Side-chain replacements in a minibinder against a DUF4304 protein

The target is a DUF4304 domain-containing protein from Pseudorhodobacter.

Target sequence: MHLPSWLRAFIGRPSPPAPPGVDNAVRMHIAASDPDFPAKREAAVSAVIAAIDEVALHHGFDKKPKSWAKKGALGLVSIHLQRSRFGFYCQINLGFQPASHRAEGPWAQDDFVLLGLFFPPDPSLMEERGTITYLDIFKDEASLAPTMRVLDDLALPWLVAHLTDVEAHNRPMRP

Starting binder sequence: MEEFVEALNSARTYLEFSEVVAEFLREKGEELGISFEGSAFYDSIERVFDEIVPLMSPEARRLKDRFLAALKAAR

This is the structural model for those sequences.
Amino acid sequence: MHLPSWLRAFIGRPSPPAPPGVDNAVRMHIAASDPDFPAKREAAVSAVIAAIDEVALHHGFDKKPKSWAKKGALGLVSIHLQRSRFGFYCQINLGFQPASHRAEGPWAQDDFVLLGLFFPPDPSLMEERGTITYLDIFKDEASLAPTMRVLDDLALPWLVAHLTDVEAHNRPMRP
Amino acid sequence: MEEFVEALNSARTYLEFSEVVAEFLREKGEELGISFEGSAFYDSIERVFDEIVPLMSPEARRLKDRFLAALKAAR
């Protein structure tokens, strides 16, 4: 298993269980009332970028100004960090641009897929799976670890397979 | 206020809806006299929603009910 070193350190520490379903309304209320939120958000964004840097580098991606990309025989795969309109959360998008213009599977409908598709469905969730809210990072930096594990173990191997396997879009996102 | 309602009606998910509310509160909360103190916050935001309900789409109203229920449960 090739985990980033910061992620292995997080996993090795004792940590409390994640708080059960803190609803997005509560998170947004707390964030809206914090005068330091803009500065804390920028620190959280930097932490997210650093985490993605390590996982992406591990899978051979090159860093670009606003993304990570890897080129192969069948095209180009990419990772994008999409910040929300008002700056309370972000999402990780995965892209594939085939060398030809024929797009298949999820790529026939959209230029990107969300990392959340690699999480199990959970009807108790009040928000999209795999969303990173900055408040969670402020309270516990270990909150990134499950999301980075999904990126490292599931999403990037699936995505990178598109560079060499014309049937990669048929591989299950959650084996 | 018109921009706020328009943004609420345009939200496609609960996550988007919640962010619109949070940004509105950050920008306009003091001007509108909205309390950010614990239990008083719920009462303040409920009053704002009560005034704009007639302008909200049916989907926005469902998201509003969910938002208020979550705040009430967290008090």
């Amino acid at each position: 298993m090739h985990l980033p070193s910061w992620l292995r350190a997080f996993i090795g520490r004792p940590s409390p269980p994640a708080p059960p379903g803190v609803d997005n309304a509560v998170r947004m209320h707390i964030a809206a009332s914090d005068p330091d939120f803009p500065a804390k958000r920028e620190a959280a964004v930097s932490a997210v970028i650093a985490a993605i840097d390590e996982v992406a580098l591990h899978h051979g991606f090159d860093k670009k100004p606003k993304s990570w990309a890897k080129k192969g025989a069948l095209g180009l795969v990419s990772i994008h960090l999409q910040r929300s309109r008002f700056g309370f959360y972000c999402q990780i998008n995965l892209g594939f641009q085939p060398a030809s213009h024929r797009a298949e599977g999820p790529w026939a409908q959209d230029d990107f897929v969300l990392l959340g598709l690699f999480f199990p469905p959970d009807p108790s969730l009040m928000e999209e799976r795999g969303t990173i809210t900055y408040l969670d990072i402020f309270k516990d930096e270990a909150s990134l670890a499950p999301t980075m594990r999904v990126l490292d173990d599931l999403a990037l191997p699936w995505l990178v397979a598109h560079l060499t396997d014309v049937e990669a879009h048929n591989r299950p996102m959650r084996p | 206020m018109e921009e706020f309602v328009e943004a609420l009606n345009s939200a496609r998910t609960y996550l988007e809806f919640s962010e619109v509310v949070a940004e509105f509160l950050r920008e306009k909360g003091e001007e509108l006299g909205i309390s950010f103190e614990g239990s008083a916050f719920y009462d303040s935001i409920e009053r704002v929603f009560d005034e704009i309900v007639p302008l909200m789409s049916p989907e926005a109203r469902r998201l509003k009910d969910r938002f208020l229920a979550a705040l009430k449960a967290a008090r």

Nothing here is measured in an experiment, and all structures and binding effects are computational predictions.

The first mutant combines S18L and A22F, and is predicted to bind the target far better than the starting sequence. Both positions lie on the binder's second helix. Ser18 touches only the target's Asn24, whereas leucine also reaches Ala25. Ala22 rests against target Met28 and Phe88, while phenylalanine spreads across Met28, Ala31, Ala32, Phe37 and Phe86. The binder's Val21 and Leu25 also settle against Met28. Larger nonpolar side chains probably fill a hydrophobic patch that the small ones leave open. This mutant becomes the parent sequence, on which further replacements are made.

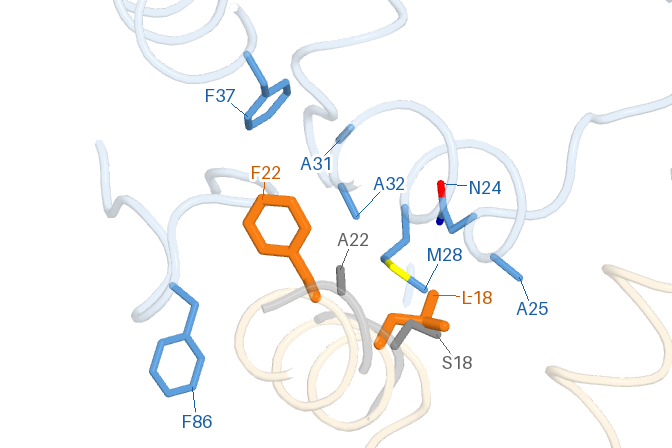
S18L and A22F with target Asn24, Ala25, Met28, Ala31, Ala32, Phe37 and Phe86; old side chains are gray, new ones orange and target residues blue. These views use one predicted model apiece and draw its polar contacts as dashes; the text counts only contacts that most of the models share.

The L25V and F41Y mutant shows much poorer predicted binding. In the parent sequence, Leu25 lies against target Met28 and Ala32, and Phe41, on the third helix, meets target His29. Neither new residue holds a lasting contact. Valine may be too short, and tyrosine's hydroxyl may be hard to accommodate. Both are discarded.

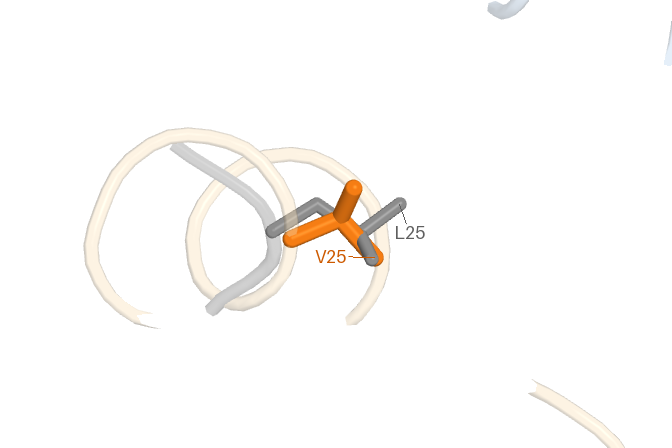
L25V, with the old binder overlaid on the new pose and no target residue near enough to draw.

Together, T13R and E23L are thought to leave the binder less able to bind. Arg13, in a loop, touches target Glu127 as threonine does, but forms no salt bridge. Leu23 meets target Phe86 just as glutamate does. The binder's Phe22 trades target Ala31 and Phe37 for His29, so a subtle reseating may be responsible, though the direct contacts offer no explanation. The parent sequence stays.

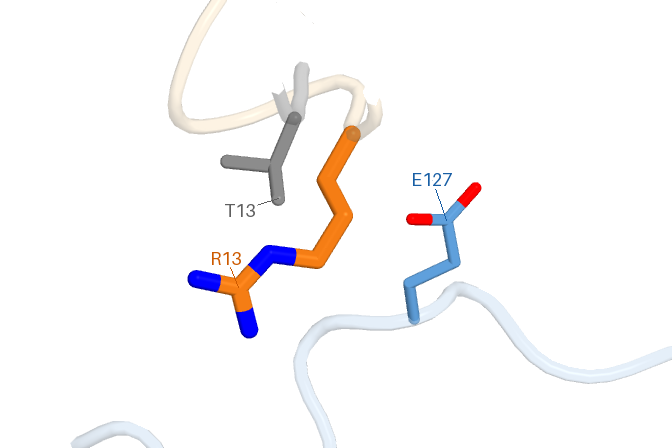
T13R beside target Glu127.

Following L25M and F36Y, the target is expected to be bound less well than by the parent sequence. Met25 keeps target Met28 but loses Ala32. In the loop after the second helix, Tyr36 repeats what phenylalanine does, touching target Ala32 and Ser33 and hydrogen bonding to His29 through its backbone. The binder's Glu19 also loses a hydrogen bond to the target's Phe88 backbone. These small losses may add up, and neither replacement is kept.

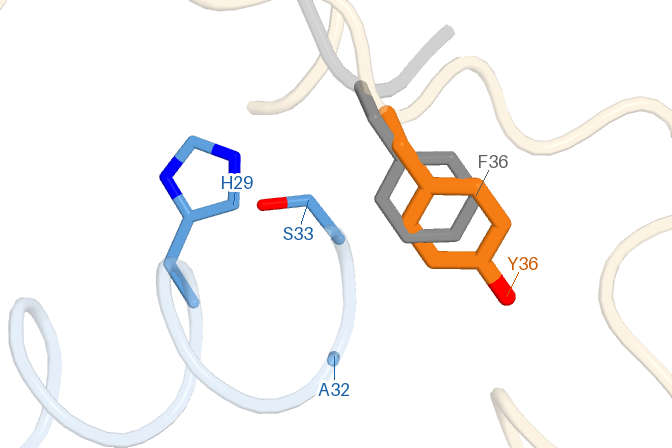
F36Y with target His29, Ala32 and Ser33.

The L18V and F22A mutant shows far weaker binding in the model. Val18 retains target Asn24 and Ala25 and adds Met28 and Phe88, but Ala22 holds only Met28 of the broad patch that phenylalanine covers. Removing the ring is the likelier cause, since valine's extra neighbors seem not to compensate. The mutant is set aside.

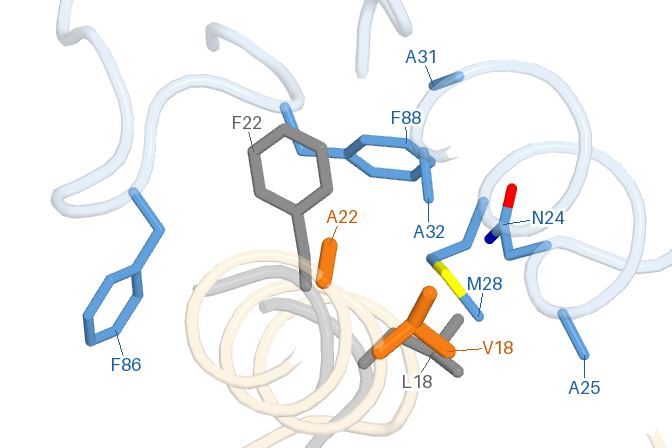
F22A and L18V with target Asn24, Ala25, Met28, Ala31, Ala32, Phe86 and Phe88.

F22K with L25V is thought to leave the binder much less able to bind, and no reliable complex emerges. The original side chains both cover target Met28. Lysine would bring a charge into these nonpolar surroundings, where shedding water is costly, while valine shortens the neighboring contact. The parent sequence is retained.

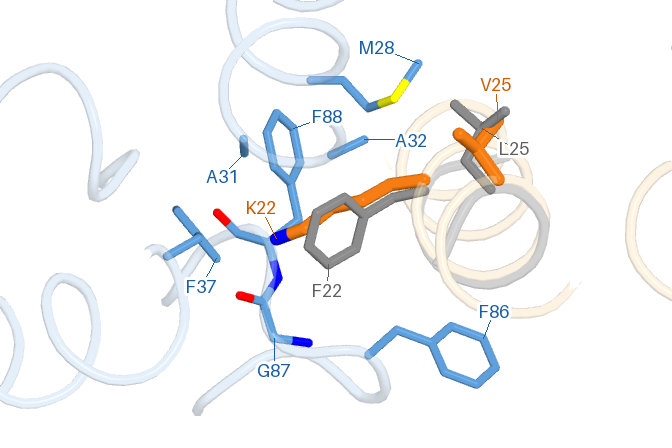
F22K and L25V overlaid on the earlier pose, with target Met28, Ala31, Ala32, Phe37, Phe86, Gly87 and Phe88.

After L15F and E23K, the target is predicted to be bound about as well as by the parent sequence. Leu15, near the start of the second helix, touches target Asn24, Tyr89, Glu128 and Thr131, and phenylalanine adds Phe88 and Thr133. Lys23 still lies against target Phe86 despite the reversed charge. Unless the two effects cancel, both positions have some latitude, and more contact does not automatically help. Neither replacement is adopted.

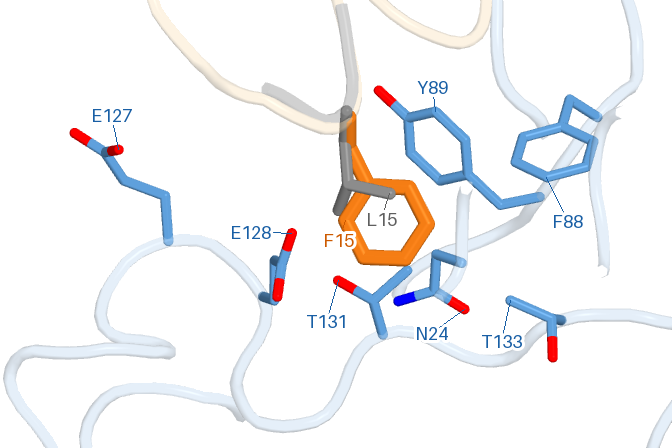
L15F with target Asn24, Phe88, Tyr89, Glu127, Glu128, Thr131 and Thr133.

The E19K and A74E mutant shows poorer computed binding. Glu19, on the second helix, hydrogen bonds to target Ser84 and to the backbone from Arg85 through Phe88. A carboxylate suits a loop that offers backbone NH groups, but lysine cannot accept such bonds and touches only target Tyr89. On the fourth helix, where Ala74 merely grazes target Val26, glutamate sits against it and hydrogen bonds to His29. That apparently fails to repay the loss, and the pair is dropped.

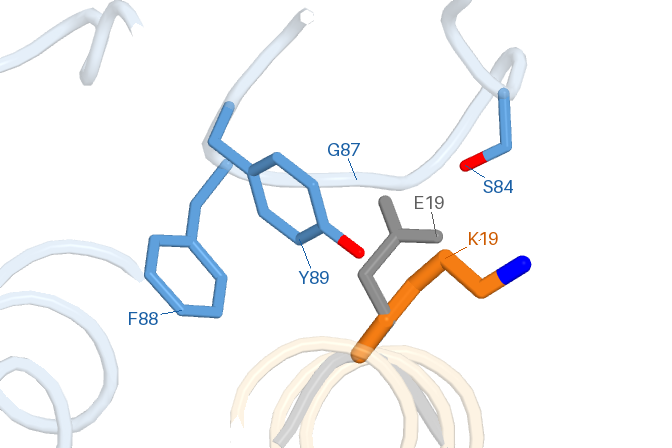
E19K with target Ser84, Gly87, Phe88 and Tyr89, the old binder overlaid on the new pose.

Pairing E19K with E23R is expected to leave the binder far less able to bind. It adopts a different pose, in which neither new residue has a stable partner. The hydrogen bonds from position 19 to the target loop are gone, as is the contact of position 23 with target Phe86. Two positive charges near target Arg85 may compound the loss. The parent sequence stands.

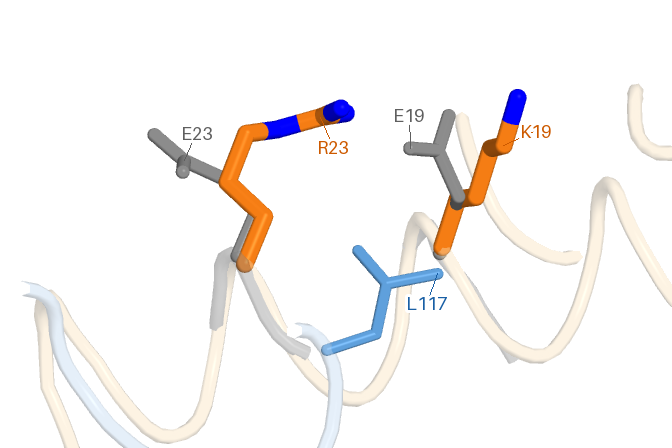
E19K and E23R with target Leu117, the old binder overlaid on the new pose.

Following L15E and E19D, the target is expected to be bound far better than by the parent sequence. Glu15 turns leucine's nonpolar contact with target Asn24 into a hydrogen bond, keeping Tyr89 and Thr131 while leaving Glu128. Asp19 preserves the hydrogen bonds to target Ser84 and the backbone from Arg85 through Phe88. Being shorter than glutamate, it has less flexibility to give up on binding and may fit the loop more snugly. Either replacement or both could supply the gain, and this mutant becomes the new parent sequence.

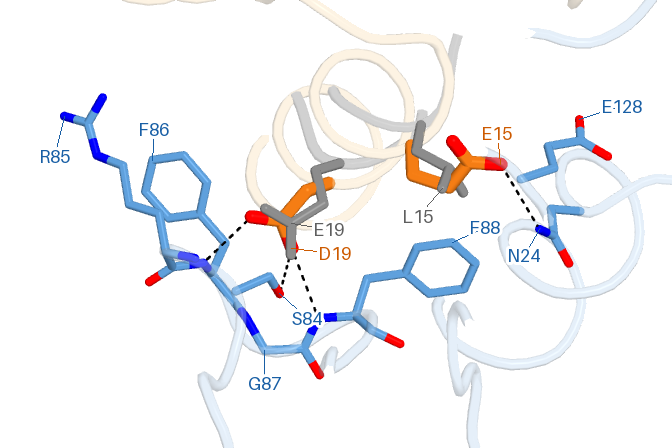
E19D and L15E with target Asn24, Ser84, Arg85, Phe86, Gly87, Phe88 and Glu128.

The F41T and R66M mutant shows much poorer predicted binding, with no dependable placement on the target. In the parent sequence, Arg66 on the fourth helix forms a salt bridge with target Asp23, which neutral methionine cannot do. Threonine also removes the ring that meets target His29. Either loss could matter, and neither replacement is kept.

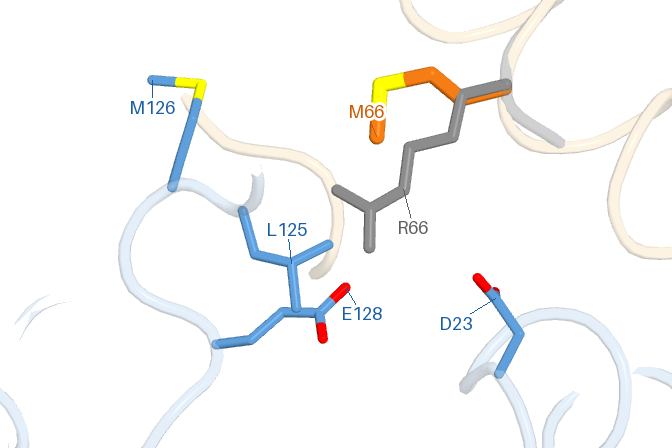
R66M overlaid on the earlier pose, with target Asp23, Leu125, Met126 and Glu128.

F22Y with R66M is thought to leave the binder far less able to bind, and the pose is again uncertain. Tyrosine keeps the ring but would push a hydroxyl into the largely nonpolar site around target Phe37 and Phe86. Because the salt bridge to target Asp23 is removed too, the hydroxyl cannot be blamed alone. The parent sequence is unchanged.

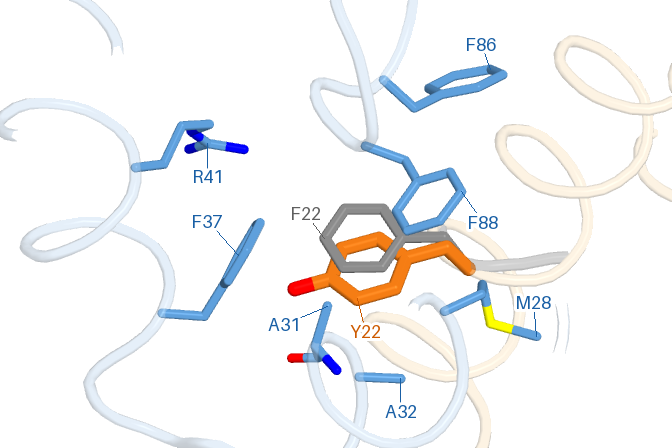
F22Y overlaid on the earlier pose, with target Met28, Ala31, Ala32, Phe37, Arg41, Phe86 and Phe88.

With Y14W and L18M, the target is predicted to be bound far less well, and the model settles on no convincing complex. Tyr14, on the second helix, hydrogen bonds to target Asp23, and Leu18 fits against target Asn24, Ala25 and Phe88. Tryptophan is bulkier and lacks the hydroxyl, while methionine is longer and more flexible than leucine, so either may spoil the fit. Both are rejected.

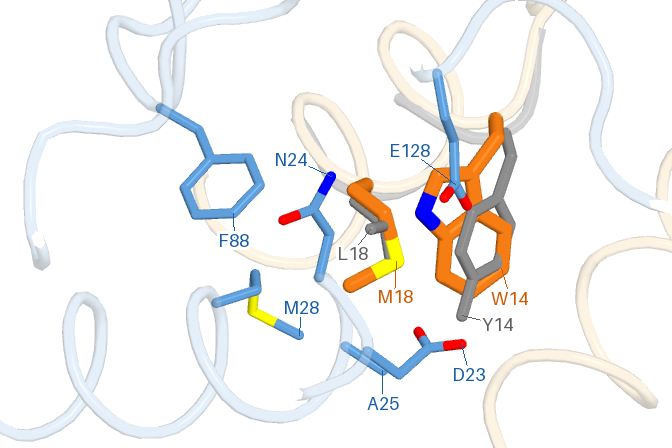
L18M and Y14W overlaid on the earlier pose, with target Asp23, Asn24, Ala25, Met28, Phe88 and Glu128.

The F22L and E59L mutant shows much weaker modelled binding and cannot be placed reliably. Glu59, on the fourth helix, only brushes target Met126, which makes position 22 the stronger suspect. Leucine is hydrophobic, but may lack the flat, broad shape needed to span the site from target Met28 to Phe86. The mutant is not carried forward.

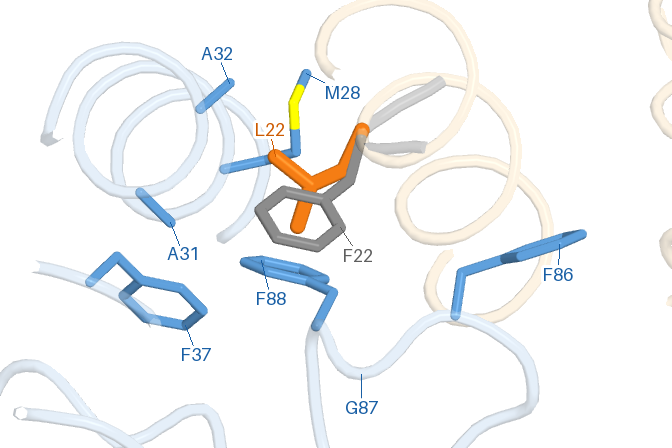
F22L overlaid on the earlier pose, with target Met28, Ala31, Ala32, Phe37, Phe86, Gly87 and Phe88.

F22H and F67W are expected to leave the binder much less able to bind. The pose shifts, and the smaller, polar ring of His22 keeps no lasting hold on the target. Phe67, on the fourth helix, rests on target Ala25 and Met28, whereas tryptophan scarcely reaches Met28. The binder's Phe36 also loses its hydrogen bond to target His29. Aromatic character alone seems insufficient, and the parent sequence stays.

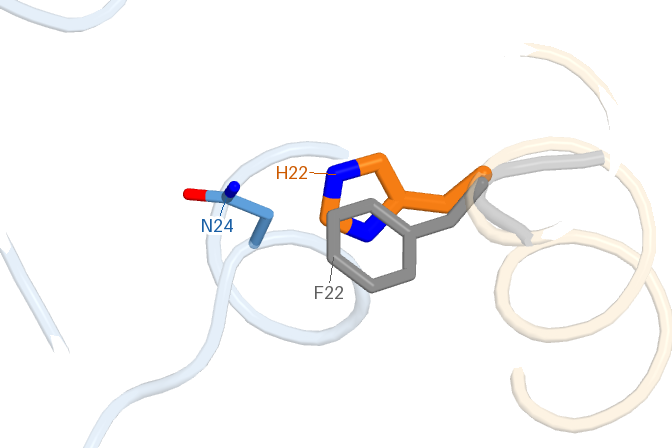
F22H with target Asn24, the old binder overlaid on the new pose.

Following D19L and F36H, the target is expected to be bound far more weakly, with no trustworthy pose. Leucine resembles aspartate in shape but cannot hydrogen bond to the target loop from Ser84 through Phe88. Histidine puts a more polar ring where Phe36 meets target Ala32 and Ser33. Losing the carboxylate is probably the greater cost. Both replacements are discarded.

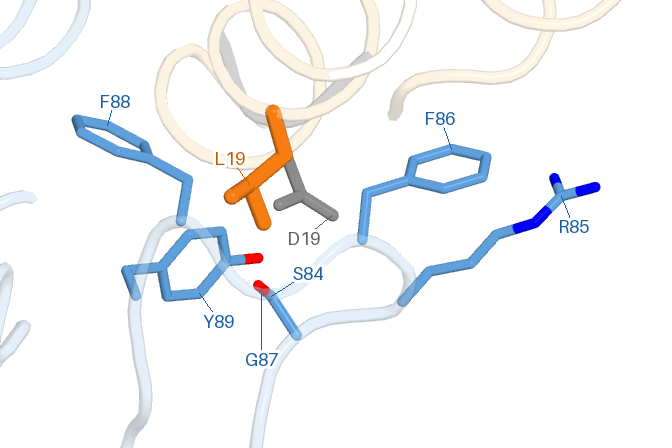
D19L overlaid on the earlier pose, with target Ser84, Arg85, Phe86, Gly87, Phe88 and Tyr89.

The L25Y and L71F mutant shows far poorer computed binding. Tyr25 keeps leucine's contacts with target Met28 and Ala32 and adds a hydrogen bond to His29. On the fourth helix, Leu71 touches target Ala25, and phenylalanine extends to Val26 and His29. These contacts do not account for the decline, although two larger rings near His29 could cause crowding. The parent sequence is retained.

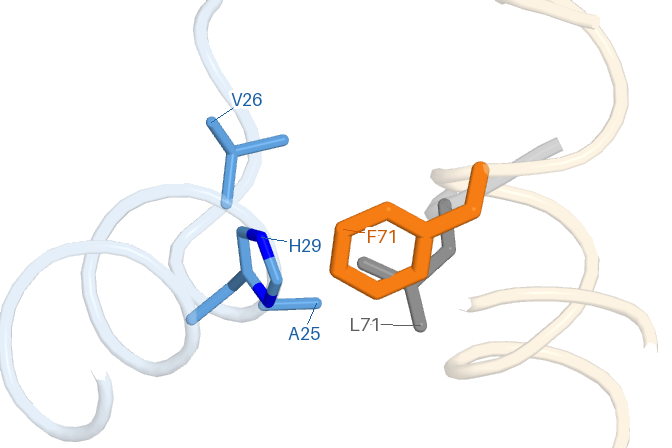
L71F with target Ala25, Val26 and His29.

L18K with F22I is thought to leave the binder far less able to bind, and yields no credible complex. Lysine would place a charge where Leu18 lies against target Ala25 and Phe88, and compact, branched isoleucine probably cannot cover the patch that Phe22 fills. Neither is adopted.

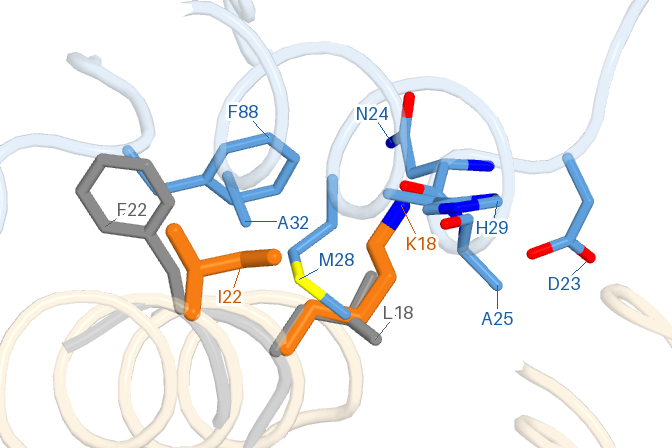
F22I and L18K overlaid on the earlier pose, with target Asp23, Asn24, Ala25, Met28, His29, Ala32 and Phe88.

The best design overall carries L15E, S18L, E19D and A22F. It is predicted to bind far better than the starting sequence, with a confidently modelled interface.

Final binder sequence: MEEFVEALNSARTYEEFLDVVFEFLREKGEELGISFEGSAFYDSIERVFDEIVPLMSPEARRLKDRFLAALKAAR

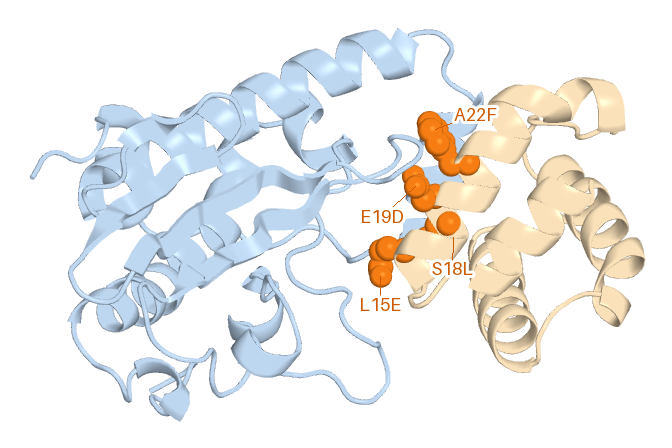
The final complex, with the target pale blue, the binder pale orange and side chains that differ from the start as orange spheres.

For this target, the predictions favor a binder helix that sets hydrophobic side chains beside a polar anchor. Phe22 covers the target's patch around Met28, Ala31, Ala32, Phe37, Phe86 and Phe88, flanked by Leu18 and Leu25. The anchor is a carboxylate at position 19, facing the target loop from Ser84 through Phe88. Its preferred form is aspartate, accompanied by Glu15 hydrogen bonding to target Asn24.

Around this center, the predictions favor keeping the binder's Tyr14 and Arg66 as polar partners for target Asp23, Phe36 and Phe41 near target His29, and Phe67 and Leu71 against target Ala25. The binder's Arg26, never varied, hydrogen bonds to the backbone of target Ala31, Ala32 and Asp34.

They disfavor smaller, polar or charged residues at position 22, lysine or leucine at 19, loss of the Arg66 salt bridge, and extra bulk at 25 and 71 together. Every mutant carries a pair of replacements, so these single-position preferences remain inferences.